# Mutating a minibinder against an ABC transporter ATP-binding protein

The target was an ABC transporter ATP-binding protein from Corynebacterium phoceense.

Target sequence: MLAIVVALSANAELTLLDEPYLGLDDTNRTIFYDNLPHDRTMVVATHALEESAQHFDRFLLMGEGMQDYSAAELDDAFVVAPGSPDLAPHAVRTEEIAGQSRMVVPRGIVDGTPLPLADAVRILGGQR

Starting binder: SRREPRAYLELAERVLAREAARAGEPAPPREVDVEVFSSRRGSARYRIRAVAPGRLKPTRILVVYDREFLRRR

The two are predicted to dock like this:
């Protein structure tokens, strides 16, 4: 907690916070994310998404390569639809859940359920 | 050593490169101060110098790295 308060007071052009929520309960995690400054570049790095995607403007998803998205790009970019051979060439992810295939495809190819931002970050970052 | 400062420098420079490319304004490379705070080992603090290839716009960025990123570096 104290180190996080010091980090939020920092004056550098870029502040990098590596796993800053480690050991925080849900209340303190919320306080941390609500208090991220807007007047300088703030980077929060983690190996696991904690459902806080709405607090960020951009997402760098580091798997085999580096994928870079804005929040706006992810909000408008994808839908989830039942899997089919017609969709497969367009799918950025294909999952099988309870014996049913579903595919994440770009918006505009098929009607589907909008992919929530947190789910987009989790799926595209290689997390399930 | 554990190479954590090198890993943080690499991450910072990848972020700076992406933010400068997104800004689209040509600018000469410059050094910037980067403050690093880590909770992984009892709250460590670093200050490092990184190279920004261009101008920055304040941005809140989430980086999701795999567990191997810091181990390899």
């Amino acid at each position: 907690m104290l180190a996080i308060v010091v980090a939020l007071s920092a004056n550098a052009e870029l502040t990098l916070l590596d796993e800053p929520y480690l050991g925080l309960d849900d209340t303190n995690r919320t306080i941390f994310y609500d208090n991220l400054p807007h007047d300088r570049t703030m980077v929060v790095a983690t190996h696991a998404l904690e459902e806080s995607a709405q607090h960020f403007d951009r997402f760098l998803l580091m798997g085999e390569g580096m994928q870079d998205y804005s929040a706006a790009e992810l909000d408008d970019a994808f839908v989830v639809a039942p899997g089919s051979p017609d969709l497969a060439p367009h799918a950025v992810r294909t999952e099988e859940i309870a014996g049913q295939s579903r595919m994440v495809v770009p918006r505009g190819i098929v009607d589907g359920t909008p992919l929530p931002l947190a789910d987009a970050v989790r799926i595209l970052g290689g997390q399930r | 050593s554990r190479r954590e400062p090198r890993a943080y420098l690499e991450l910072a420079e990848r972020v700076l490169a992406r933010e400068a490319a997104r800004a689209g304004e040509p600018a000469p490379p410059r050094e910037v101060d980067v403050e690093v705070f880590s909770s992984r080992r009892g709250s460590a603090r670093y200050r490092i110098r990184a190279v920004a290839p261009g101008r920055l716009k304040p941005t809140r960025i989430l980086v999701v790295y795999d567990r191997e990123f810091l181990r390899r570096r």

All structures and outcomes here were computed rather than measured, so every statement about binding is a prediction.

## R22→A/F37→I/I61→F

R22→A/F37→I/I61→F ranked about level with the starting design, which remained the running best. Alanine in the binder's first helix removed a positive charge beside target R58. On the first strand, I37 kept its backbone hydrogen bonds but traded much of the phenylalanine's packing for target I4. On the third strand, F61 added target T41. Gains and losses may have cancelled.

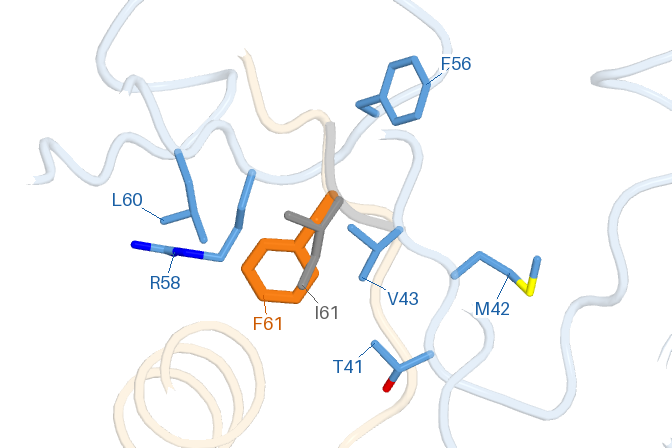
I61→F beside target T41, V43, R58 and L60, with the old side chain gray, the new one orange and the target blue. Throughout, dashed lines are the polar contacts of just the one model drawn; the text goes by what most predictions agree on, which may be fewer bonds.

## R22→N/V34→L/T59→I

No clear change in binding was predicted for R22→N/V34→L/T59→I, and it was set aside. N22 left target R58 and hydrogen-bonded to target D68. On the binder's strands, L34 lay against target L14 as valine had, while I59 shifted its packing from target R58 to T41 and D57.

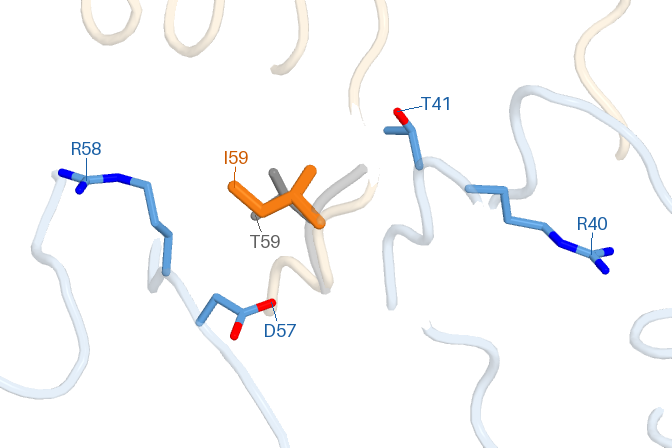
T59→I with target R40, T41, D57 and R58.

## R22→V/L56→H/F69→L

R22→V/L56→H/F69→L was computed to be neutral and was not kept. V22 still touched target R58, loop residue H56 only grazed the target, and L69 in the second helix kept target M62. Removing the like-charge pairing at position 22 had again brought no net benefit.

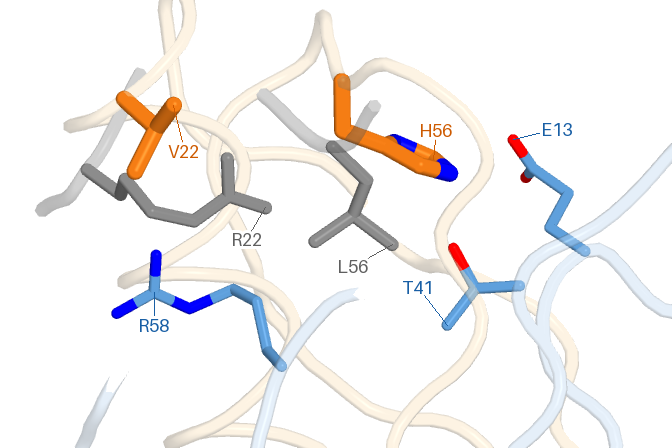
R22→V and L56→H near target E13, T41 and R58.

## R22→Q/R30→V/L70→I

The variant R22→Q/R30→V/L70→I ranked far worse than the running best. Q22 hydrogen-bonded to target D68, much as asparagine had. V30, on the first strand, gave up a salt bridge to target E13, and I70, in the second helix, lost a marginal contact with target D18. These modest changes did not readily explain so large a drop.

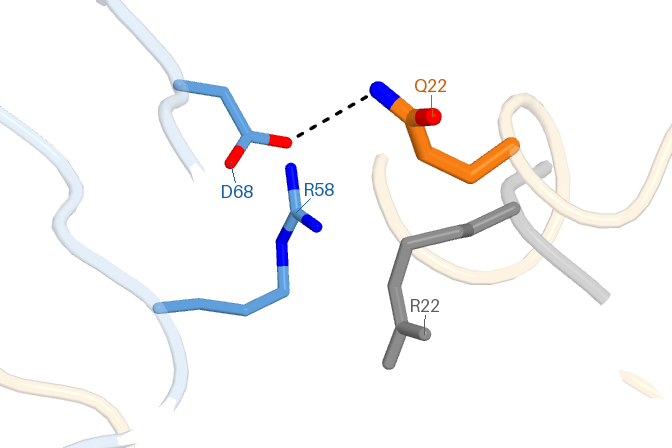
R22→Q with target R58 and D68.

## R30→H/E35→L/V36→L

R30→H/E35→L/V36→L was predicted to improve binding and became the running best. All three mutations lay on the first strand. H30 also lacked the salt bridge to target E13, so that bridge appeared dispensable.

Where glutamate had touched target A10 and A12, L35 packed against A7, A10 and T15, keeping the backbone hydrogen bonds to target L14 and L16. Binder L36 stayed against target L16. Leucine probably suited the largely nonpolar surface around position 35 better than a carboxylate, although no mutation was tested alone.

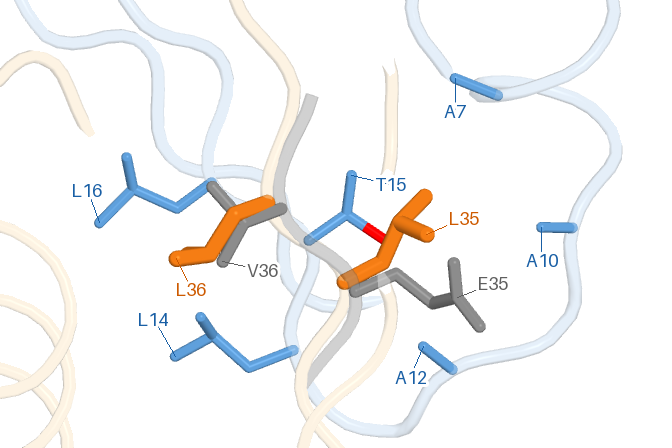
E35→L and V36→L among target A7, A10, A12, L14, T15 and L16.

## F37→R/R60→E/R73→G

Binding was predicted to suffer with F37→R/R60→E/R73→G. R37 kept target L17 but lost the ring's contacts with A3, I4, A7 and P20. On the third strand, E60 lost target L36 and brought a negative charge near target D57. Glycine at the binder's C-terminus removed salt bridges to target D18 and E19. Any of these could have contributed.

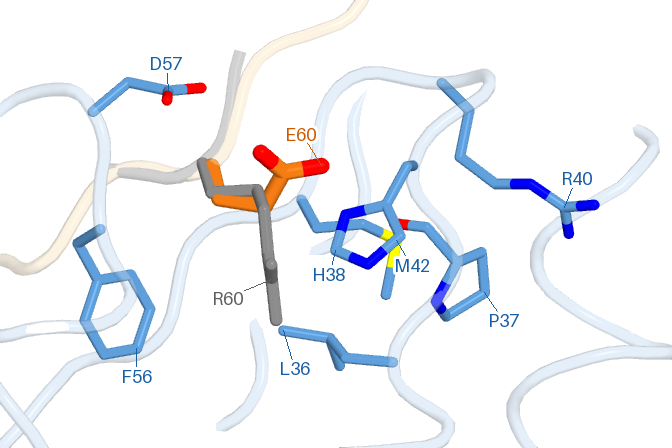
R60→E near target L36, H38, F56 and D57.

## R14→E/R60→N/D66→E

R14→E/R60→N/D66→E left the ranking essentially unchanged and was not carried forward. In the first helix, E14 touched target M66 as arginine had. N60 retained packing on target L36 and F56 and the hydrogen bond to H38, and added M42. Loop residue E66 kept target G63 but lost M62. Position 60 apparently did not need a positive charge.

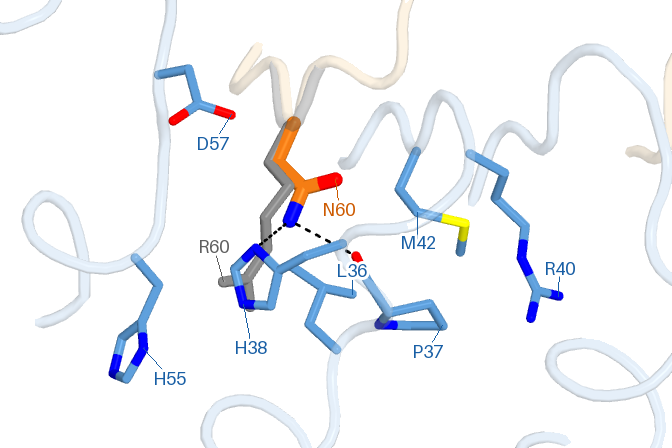
R60→N with target L36, P37, H38 and M42.

## F37→I/V63→K/D66→F

F37→I/V63→K/D66→F was computed to be strongly unfavorable. I37 lost target A3, I4 and P20 while gaining L8 and T15, and F66 moved toward target L61, G125 and Q127. On the third strand, K63 lost valine's contacts with target V43 and L60. Since I37 had appeared in a neutral variant, lysine was a likelier suspect: placing a charge among nonpolar residues is usually costly.

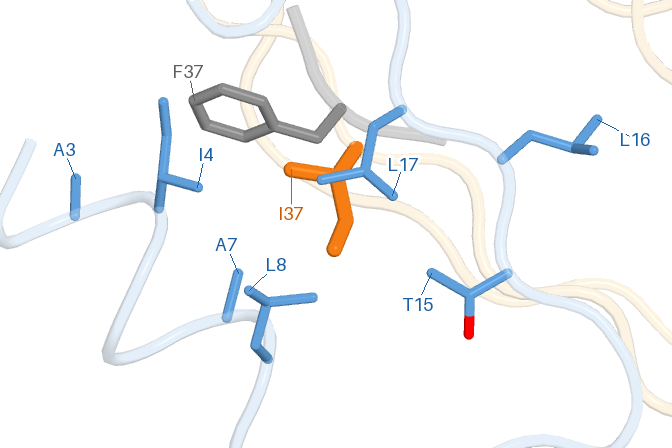
F37→I among target A3, I4, A7, L8, T15 and L17.

## R14→E/F37→W/R60→L

R14→E/F37→W/R60→L ranked better and took over as the running best. E14 made only faint contact with target M66. W37 kept an aromatic ring against target I4, A7, L17 and P20. L60 gave up arginine's side-chain hydrogen bonds, kept target L36, H38 and F56, and added M42.

A leucine in that mostly hydrophobic pocket and a broader ring at position 37 were both plausible sources of the gain, but their shares could not be separated.

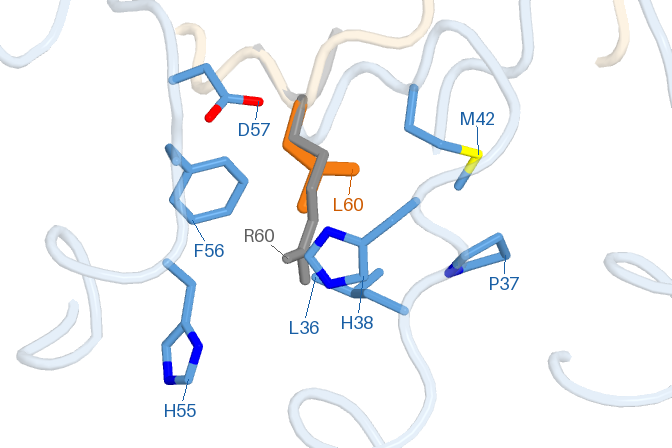
R60→L with target L36, H38, M42 and F56.

## Y8→F/K57→L/L62→I

The mutations Y8→F/K57→L/L62→I were predicted to impair binding. F8, in the first helix, kept its packing but lacked the hydroxyl that had hydrogen-bonded to target D18. Loop residue L57 preserved a backbone hydrogen bond to target T41. On the third strand, I62 added target T46 and L49. The lost hydrogen bond, or a poorer fit of the β-branched isoleucine, may have outweighed the extra packing.

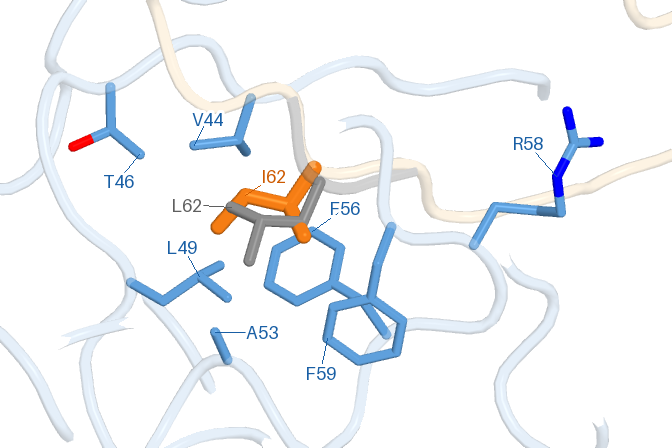
L62→I among target V44, T46, L49, F56 and F59.

## E19→W/W37→L/V63→M

A steep fall in ranking followed E19→W/W37→L/V63→M. In the first helix, W19 replaced a salt bridge to target R58 with packing on T41 and R58. L37 exchanged target I4 and P20 for L8 and T15. M63 kept valine's contacts and added target M62. Both longer side chains at position 63 had now accompanied large drops, hinting at limited room, though the lost ring and salt bridge could also have mattered.

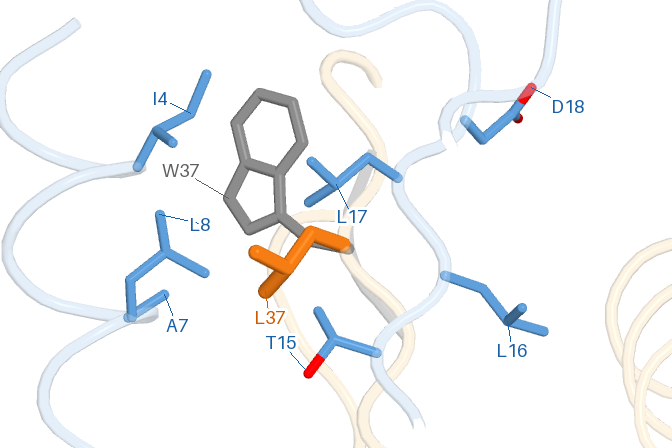
W37→L near target I4, A7, L8, T15 and L17.

## R22→W/W37→F/R45→E

R22→W/W37→F/R45→E ranked below the running best. There, R22 formed salt bridges with target D68 and E73, which neutral tryptophan could not, although it hydrogen-bonded to D68. F37 lost target P20 and gained T15. E45, on the second strand, lost a slight contact with the target's A10–A12 loop. The result suggested that R22, replaceable earlier, might have become useful in this background.

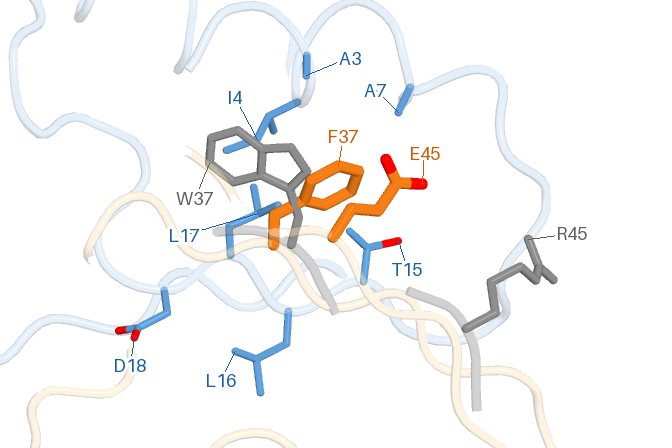
W37→F and R45→E with target I4, A7, T15 and L17.

## L35→A/L60→F/F69→M

L35→A/L60→F/F69→M was computed to be unfavorable. A35 still touched target T15, M69 still touched target M62, and F60 added target P37 to leucine's contacts. The contacts at these positions offered no clear explanation; alanine may have buried too little surface, or phenylalanine may have crowded its pocket.

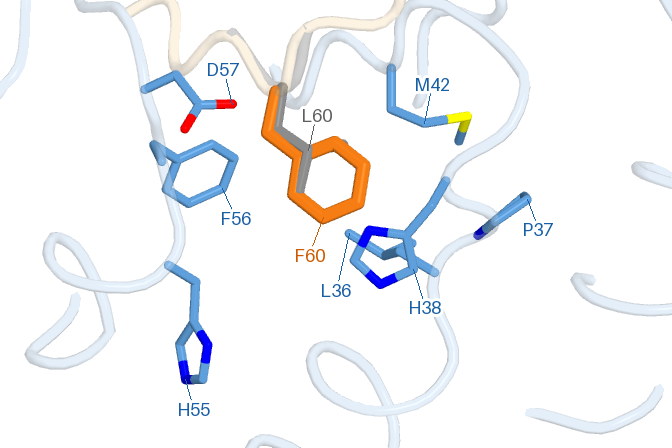
L60→F with target L36, P37, H38, M42 and F56.

## E19→V/R45→E/Y65→F

E19→V/R45→E/Y65→F was predicted to impair binding severely. V19 lost the salt bridge to target R58, and E45 again made no lasting contact. On the third strand, F65 lost tyrosine's hydrogen bonds to target D18 and E19, along with packing on target E19 and H47. Removing the hydroxyl probably left those carboxylates less well satisfied, though both variants replacing binder E19 had also fallen sharply.

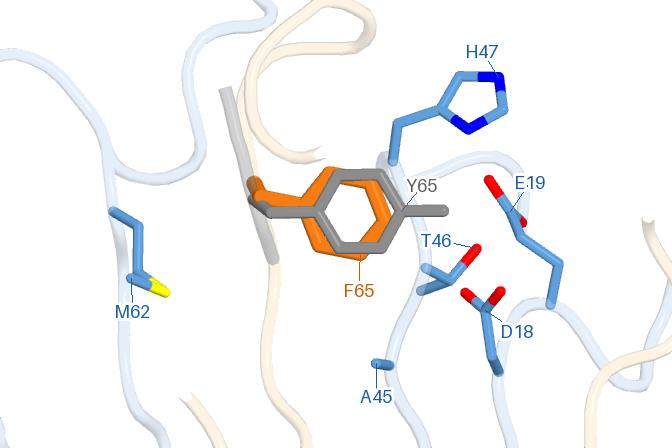
Y65→F beside target D18, E19, A45, T46, H47 and M62.

## L35→I/I61→M/L62→F

The ranking worsened with L35→I/I61→M/L62→F. I35 added target A10 and A12, M61 lost target L60, and F62 reached target T46 and V121. As with isoleucine at position 62, wider contact did not bring a better prediction, perhaps because shape mattered more than size along these strands.

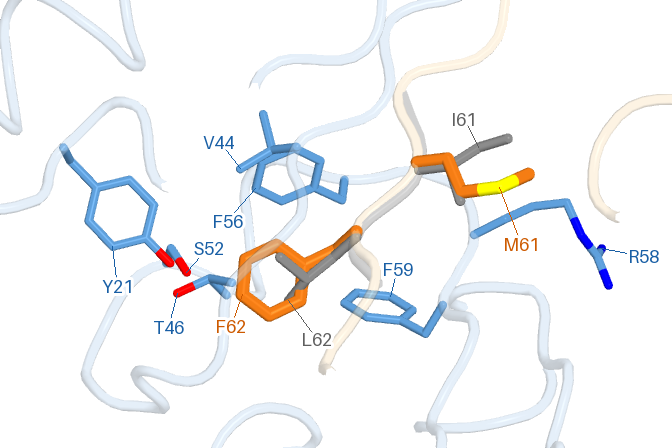
L62→F and I61→M near target V44, T46, F56, R58 and F59.

## E14→V/R18→P/F69→W

Weaker binding was predicted for E14→V/R18→P/F69→W. V14 gained packing on target M62 and M66, and W69 stayed against M62. P18 lost arginine's salt bridge to target D68 and most of its packing. Proline also lacks a backbone NH and may have distorted the first helix.

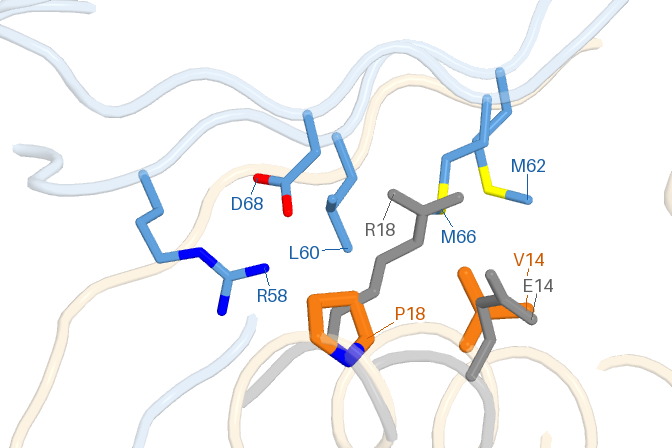
R18→P and E14→V with target R58, L60, M62, M66 and D68.

## The final design and what the predictions favored

The best design overall carried R14→E/R30→H/E35→L/V36→L/F37→W/R60→L. It ranked better than the start, and its interface was predicted with confidence.

Final binder: SRREPRAYLELAEEVLAREAARAGEPAPPHEVDVLLWSSRRGSARYRIRAVAPGRLKPTLILVVYDREFLRRR

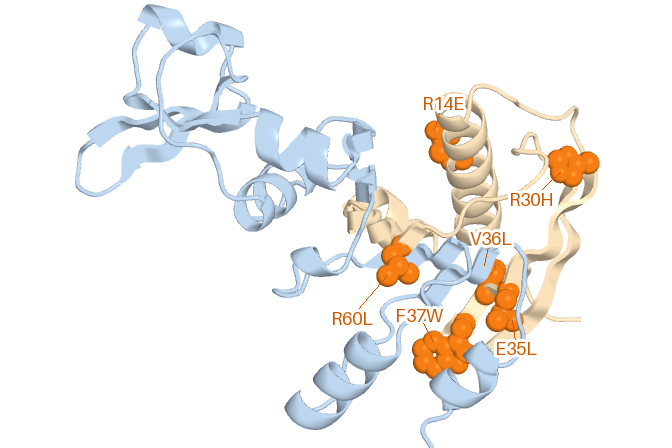
The final complex, with the target pale blue, the binder pale orange and the side chains that differ from the start as orange spheres.

In the models, backbone pairing carried the interface: binder residues 33–37 ran along target E13–D18, and residues 59–65 lay between target R40–T46 and D57–M62. On these strands the predictions favored leucine at binder positions 35, 60 and 62, compact valine at 63, and a large aromatic ring at 37, facing target I4, A7, L17 and P20.

Around that core, they favored keeping the hydroxyls of binder Y8 and Y65 toward target D18, binder R18 and R22 opposite target D68, and binder E19 opposite target R58.

They argued against charge at binder positions 37 and 63, an acid at 60, proline in the first helix, and extra bulk at 60, 62 or 63. Because mutations always came in groups, each of these preferences remained an inference.